Scientist: The target is serine–tRNA ligase from a Planctomycetota bacterium, possibly just one domain, and the binder is a nanobody. Numbering is sequential along each chain.

Target: MALDRALLERQLGLAKTRLDKMSSSLNTGDAKGKDQEKLLRRDPIWRQARAEVRKITNRLNRCADKEALQAEVVARKAAKETAAAE

Starting nanobody: QVQLVESGGGLVQAGDSLRLSCAASGRTFDIFAVAWFRQAPGKEREFVAAIRWSTGGTYYADSVRGRFTISKDNAKNTVNLRMNSLKSEDTAIYYCAASTQYGGGLYDDAEKYDYWGQGTQVTVSS

In silico complex, binder last:
Amino acid sequence: MALDRALLERQLGLAKTRLDKMSSSLNTGDAKGKDQEKLLRRDPIWRQARAEVRKITNRLNRCADKEALQAEVVARKAAKETAAAE
Amino acid sequence: QVQLVESGGGLVQAGDSLRLSCAASGRTFDIFAVAWFRQAPGKEREFVAAIRWSTGGTYYADSVRGRFTISKDNAKNTVNLRMNSLKSEDTAIYYCAASTQYGGGLYDDAEKYDYWGQGTQVTVSS
Repeated sequence: MALDRALLERQLGLAKTRLDKMSSSLNTGDAKGKDQEKLLRRDPIWRQARAEVRKITNRLNRCADKEALQAEVVARKAAKETAAAE
Repeated sequence: QVQLVESGGGLVQAGDSLRLSCAASGRTFDIFAVAWFRQAPGKEREFVAAIRWSTGGTYYADSVRGRFTISKDNAKNTVNLRMNSLKSEDTAIYYCAASTQYGGGLYDDAEKYDYWGQGTQVTVSS
């Protein structure tokens, strides 16, 4: 679990780096804000790089959800054991 | 899903240096960029500096370029703002902000930042 998350975080960092480099290489002139984003979103290679970031982010969020659920289970078990000891 | 806590503010004299820190916690893998904004009494909030989370690319407002340095400590998930040659016009509440949405190079737009810290006061006396 923790090792898998660390691997995914490293992969996410690499994917975000590719997205940043792709975004910097695209010539948008003086376009800013929504106009700049509109130009980037029209580039199919940029869209592919953004999709990779989303894919890895979704996997990381699923890992984080599982960790939160496990932490809830552990907390409930500890509370039950404390109540039984009283 | 991301929490930001600023620290390092205080009262200093003109010409002094000060280091602000922004500690990020929670789902920090979502972060694309972290920035510092500041707001003086009676003025609009203004952009100070930003750093891209993954690549470390930095951006500065013209008013602070050459005096302030933004950096990231990957081991601690913290972003630091080293402020040198402070002037009375640097007096403000400094806010740390994080963006989880790609901004396409718009790191000076406060609307792109979806998580904000509580702020830390910096006061520069003459």

Where does it sit?

Colleague: On a mostly helical surface. CDR1 lies along the target's L12, K16 and L60 to D65, CDR2 meets T17 and D20, and CDR3 reaches toward S23, E37 and W46. All the structures and outcomes here are computed, and none is measured.

Scientist: The first mutant has D to S at position 30, T to V at 100 and G to P at 104. What happens?

Colleague: Originally, D30 grazes the target, T100 has no steady contact, and G104's backbone hydrogen-bonds to the target's Q36. The modelled interaction gets stronger, making this the running best. The pose shifts, P104 rests against the target's E37, L40, R41 and W46, and the binder's K112 loses a salt bridge to E37. Proline may add nonpolar contact and stiffen the loop, but no single change can take the credit.

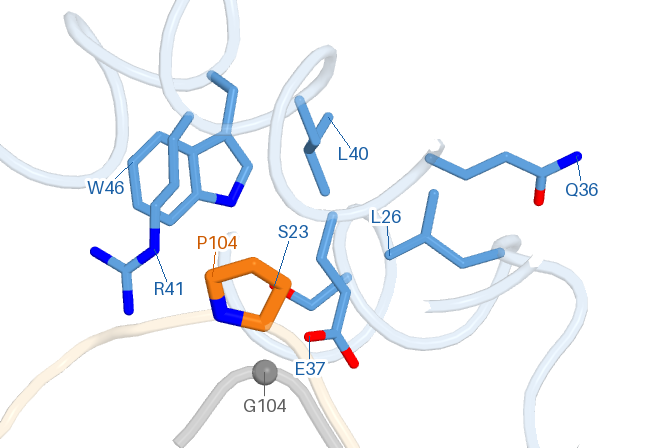
G to P at position 104, near the target's E37, L40, R41 and W46, with the old side chain gray, the new one orange and target residues blue. These views use one predicted model apiece and draw its polar contacts as dashes; the text counts only contacts that most of the models share.

Scientist: On that design, what about Y to I at 102 with P to T at 104?

Colleague: Y102 now lies against the target's R50 and V53, and P104 against the patch around L40. The pair is predicted to be neutral and isn't kept. I102 retains those contacts while T104 only brushes E37. New contacts from the binder's L106 to the target's G33 and K34 may compensate.

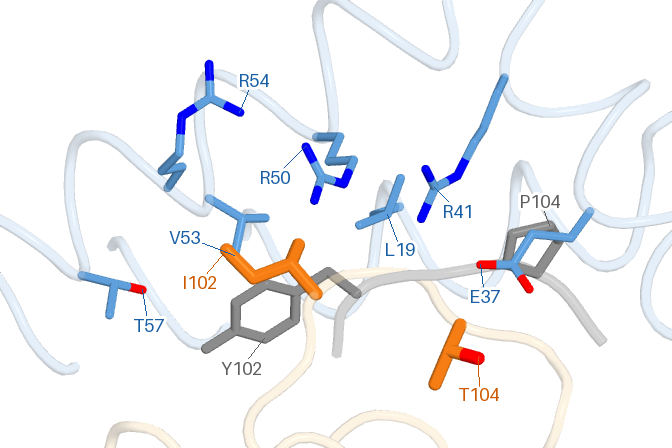
Y to I at 102 and P to T at 104, near the target's E37, R50 and V53.

Scientist: And F to Y at 29, F to R at 32 and Y to L at 102?

Colleague: F29 nestles against the target's L12, L60 and N61, F32 against K16, L19 and D20, and Y102 against R50 and V53. This is expected to be a far weaker binder, with no reliable pose. Arginine beside the target's positive K16 could be unfavorable, though the changes can't be separated.

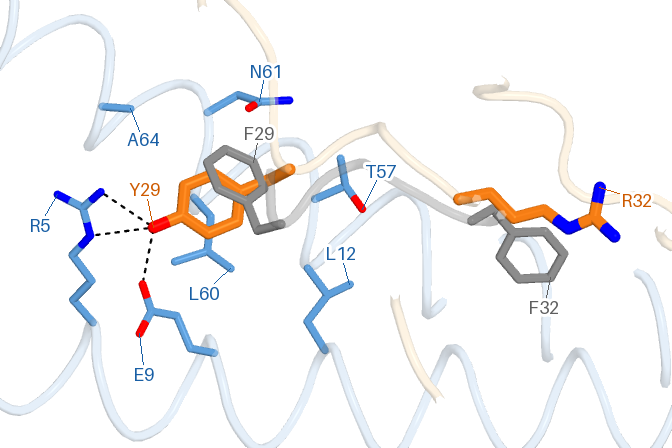
F to Y at 29 and F to R at 32, with the target's L12, L60 and N61.

Scientist: Suppose we change R to F at 27 and R to H at 52.

Colleague: Both arginines form salt bridges, R27 with the target's D65 and R52 with D20. The modelled interaction gets much weaker, and no convincing placement emerges. Phenylalanine is uncharged and histidine mostly so, which probably costs both charge pairs.

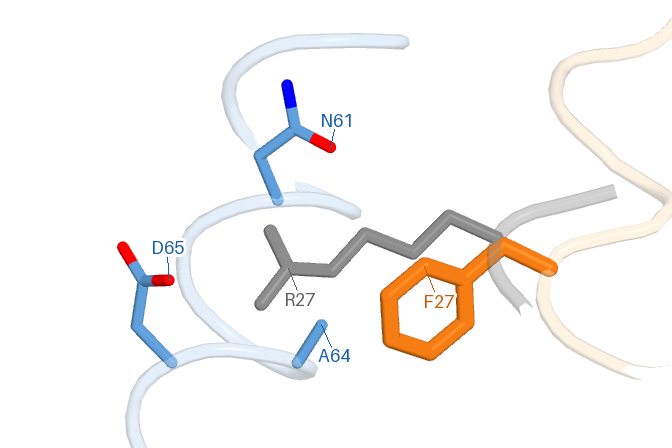
R to F at 27, near the target's N61, A64 and D65.

Scientist: How about F to R at 29, S to R at 30 and I to L at 31?

Colleague: F29 covers the target's L12 and L60, S30 skims K16, and I31's backbone hydrogen-bonds to K16. The set is predicted to be strongly deleterious. The pose is too uncertain to read, but putting charge against two leucines, and more near a lysine, is a plausible cause.

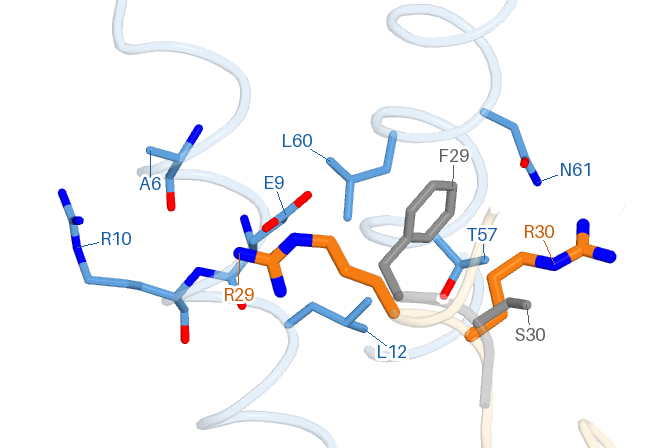
F to R at 29 and S to R at 30, laid onto the earlier pose near the target's E9, L12 and L60.

Scientist: What does G to S at 103 do alone?

Colleague: G103 only grazes the target's R41 and W46. The modelled interaction stays about the same, so the running best stands. Serine just brushes E37 and R41, suggesting room for a small side chain but little for it to hold.

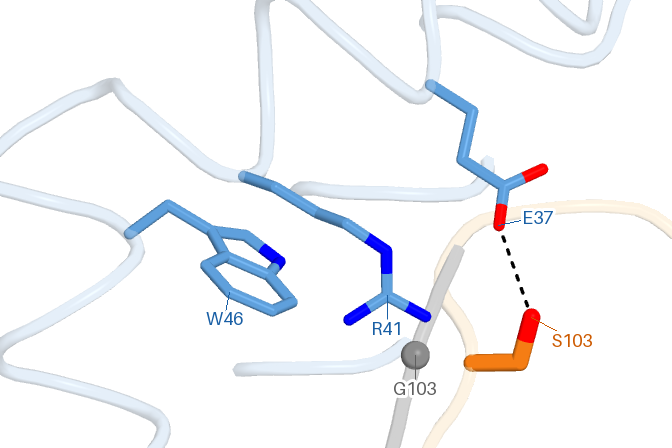
G to S at 103, near the target's E37, R41 and W46.

Scientist: And T to N at 55?

Colleague: T55 sits against the target's T17 and D20 and hydrogen-bonds to D20. The mutant is expected to be a weaker binder. N55 hardly reaches D20, although the binder's S54 picks up a hydrogen bond to it. A short hydroxyl side chain seems to fit here better than a longer amide.

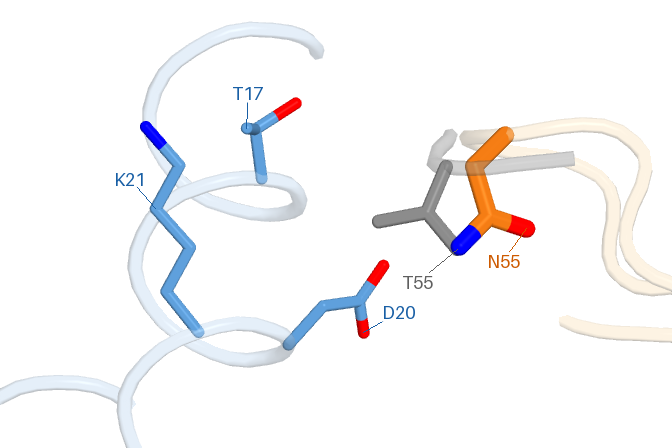
T to N at 55, near the target's T17, D20 and K21.

Scientist: What about R to Y at 27?

Colleague: Besides its salt bridge with the target's D65, R27 hydrogen-bonds to N61 and leans on A64. The modelled interaction gets far weaker. Tyrosine touches all the same residues and even hydrogen-bonds to D65, while the binder's T55 loses its bond to D20. A neutral hydrogen bond apparently can't replace the charge pair.

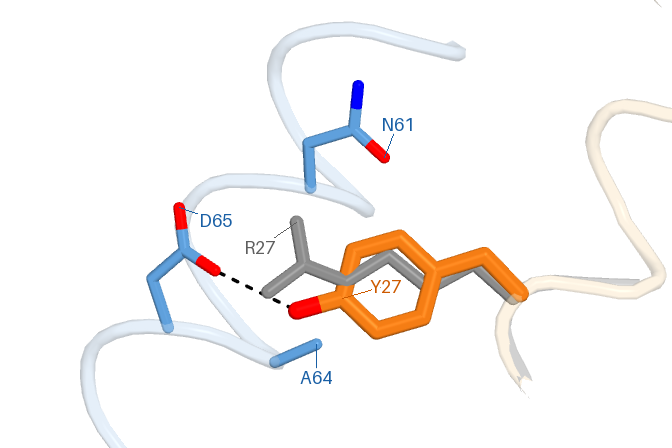
R to Y at 27, beside the target's N61, A64 and D65.

Scientist: How does G to K at 105 fare?

Colleague: G105 makes only glancing contact with the target's E37. The change is predicted to be neutral and is left behind. Lysine lies against Q36 without forming a salt bridge to E37, and the binder's P104 slips off W46, so gains and losses may cancel.

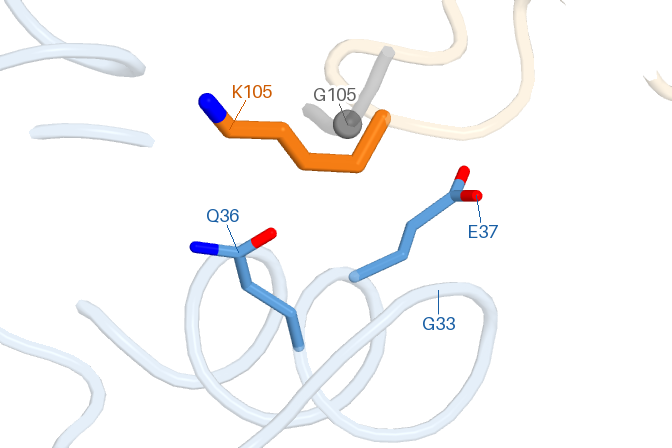
G to K at 105, near the target's G33, Q36 and E37.

Scientist: Now take F to Y at 29, S to N at 99 and P to A at 104.

Colleague: F29 contacts the target's L12, L60 and N61, S99 has no steady partner, and P104 covers the L40 patch. Together the changes are predicted to be deleterious. Y29 keeps the leucines and hydrogen-bonds to N61, while the binder's R27 loses its own bond there. N99 finds no partner and A104 scarcely reaches L40. Lost CDR3 packing may contribute, but the cause isn't isolated.

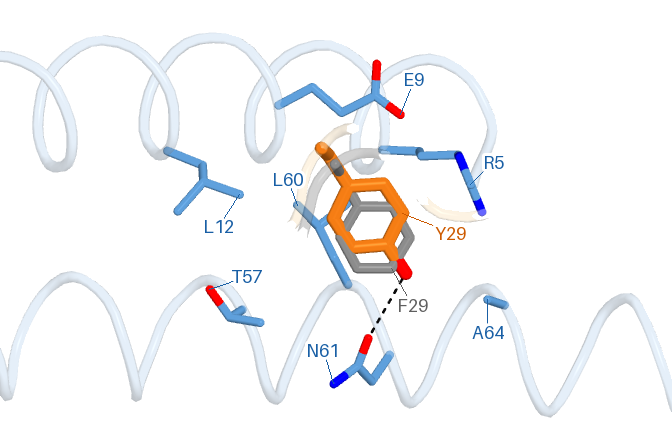
F to Y at 29, beside the target's L12, L60 and N61.

Scientist: What of R to T at 27, T to S at 55 and Y to G at 59?

Colleague: R27 pairs with the target's D65, T55 bonds to D20, and Y59 has no lasting contact. A much weaker binder is expected. The pose shifts and T27 loses touch with the target, while S55 keeps threonine's contacts. The missing salt bridge is the likeliest cause, though glycine at 59 could also loosen the nanobody's structure.

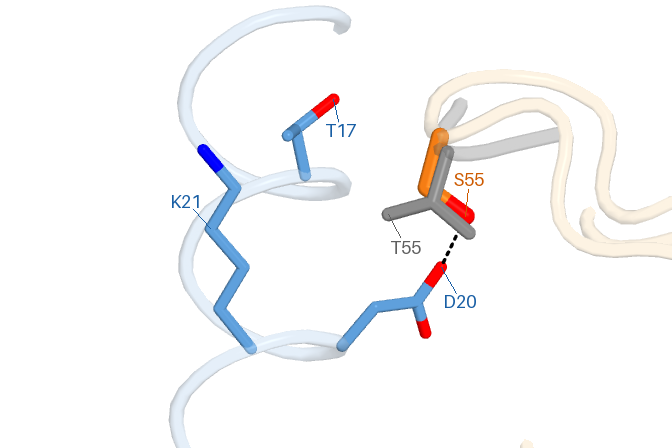
T to S at 55, near the target's T17, D20 and K21.

Scientist: And T to S at 55 with G to F at 103 and P to G at 104?

Colleague: T55 holds the target's T17 and D20, G103 skims R41 and W46, and P104 rests on the L40 patch. The modelled interaction is essentially unchanged, so nothing carries forward. S55 keeps the hydrogen bond, F103 finds no steady partner, and G104 only grazes Q36 and L40. Proline's packing therefore looks dispensable in this combination.

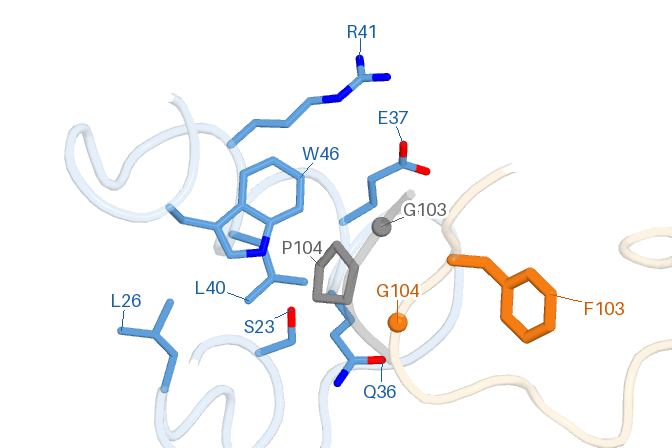
P to G at 104 and G to F at 103, near the target's Q36, L40 and W46.

Scientist: What if F to Y at 29 comes with G to S at 103?

Colleague: F29 lies on the target's L12, L60 and N61, and G103 is barely in contact. This pair is predicted to be beneficial and becomes the running best. Y29 keeps the leucines and adds a hydrogen bond to N61. The pose shifts: the binder's P104 leaves the L40 patch, while Y102 gains hydrogen bonds to the target's D20 and L19's backbone. Since S103 alone looks neutral, tyrosine probably matters, but its earlier combinations fare worse, so context seems to count.

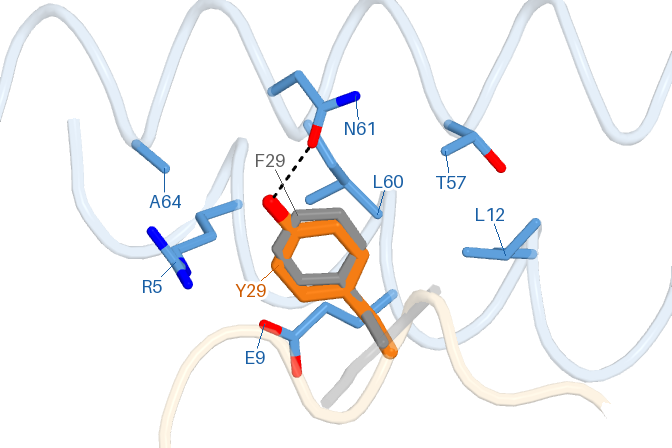
F to Y at 29, with the target's L12, L60 and N61.

Scientist: From there, how about Y to W at 29, Y to M at 102 and G to S at 105?

Colleague: Y29 bonds to the target's N61. Y102 lies against L19 and W46, with hydrogen bonds that include D20 and S23, and G105 brushes G33 and Q36. The modelled interaction gets weaker. W29 keeps tyrosine's contacts and adds R5 and A64, and S105 bonds to G33's backbone. But M102 moves toward R50 and V53, losing the bonds to D20 and S23, which may outweigh those gains.

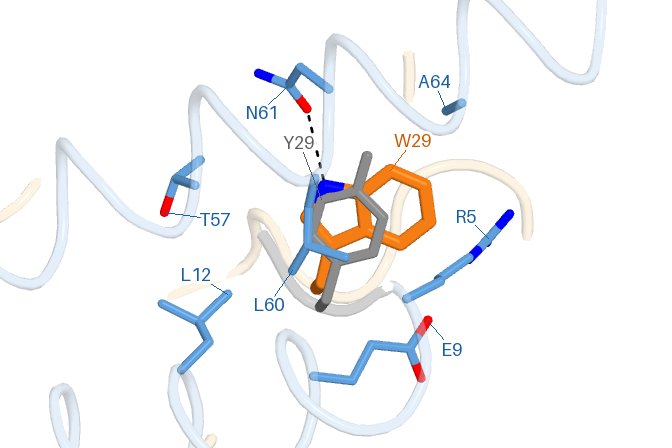
Y to W at 29, near the target's R5, L12, L60 and A64.

Scientist: And T to S at 55, G to S at 57 and S to G at 103?

Colleague: T55 contacts the target's T17 and D20, G57 has no steady partner, and S103 grazes E37. The mutant is expected to be a weaker binder. S55 keeps D20 but loses T17, S57 adds no contact, and CDR3 rearranges its contacts. Serine at 55 appears in a neutral mutant too, so the other changes may be responsible.

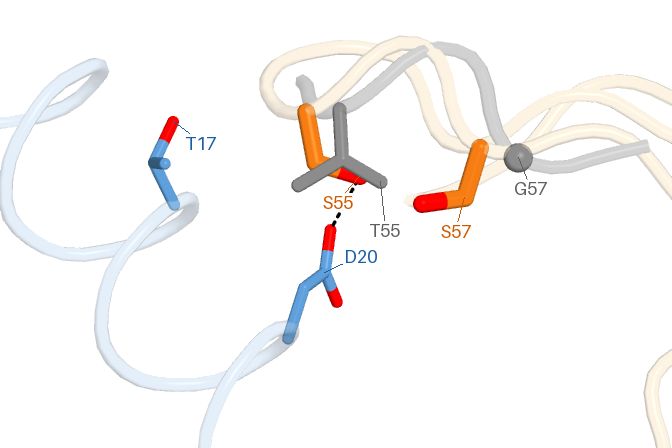
T to S at 55 and G to S at 57, near the target's T17 and D20.

Scientist: What about K to E at 112?

Colleague: In the running best, K112 has no steady contact with the target. The change is predicted to be beneficial, and it is kept. E112 has none either, but the binder's G105 gains backbone hydrogen bonds to the target's G33 and E37, and P104 returns to L40, while Y102 loses its bond to L19. The effect looks indirect, perhaps through loop shape or the target's net positive charge. The contacts don't settle which.

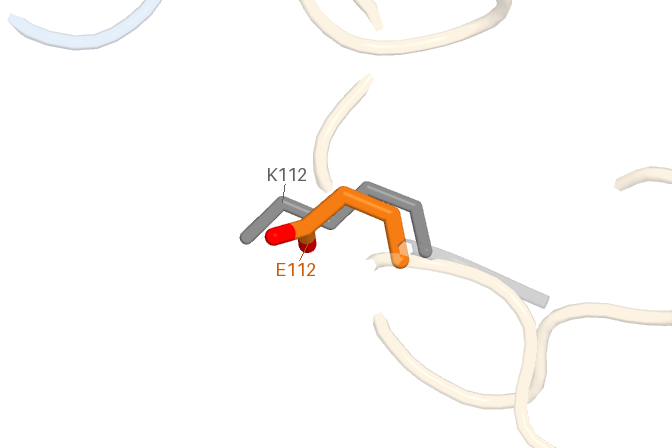
K to E at 112, with no target residue close enough to be drawn.

Scientist: Which design is best overall?

Colleague: That one, expected to be a far stronger binder than the start, with a confidently modelled interface. It carries Y29, S30, V100, S103, P104 and E112.

Final nanobody: QVQLVESGGGLVQAGDSLRLSCAASGRTYSIFAVAWFRQAPGKEREFVAAIRWSTGGTYYADSVRGRFTISKDNAKNTVNLRMNSLKSEDTAIYYCAASVQYSPGLYDDAEEYDYWGQGTQVTVSS

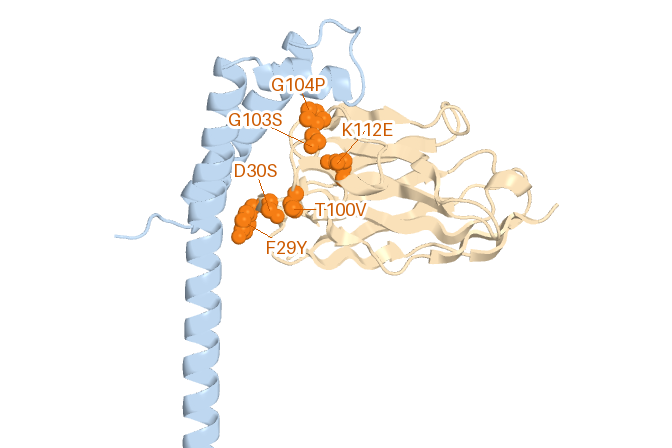
The whole final complex, with the target pale blue, the binder pale orange and side chains that differ from the start as orange spheres.

Scientist: So what does this target want from a binder?

Colleague: The predictions favor arginine at 27 to pair with the target's D65, and an aromatic at 29 over L12 and L60, with tyrosine also bonding to N61. They favor keeping F32 against the target's K16 and R52 beside D20, though neither is changed alone, and a short hydroxyl side chain at 55 for D20. In the final pose, tyrosine suits 102, with its ring against the target's L19 and W46 and hydrogen bonds to D20 and S23. Positions 103 to 105 look more tolerant, and glutamate is favored over lysine at 112. Avoid uncharged residues at 27 and asparagine at 55, and be wary of adding arginines at 29, 30 or 32.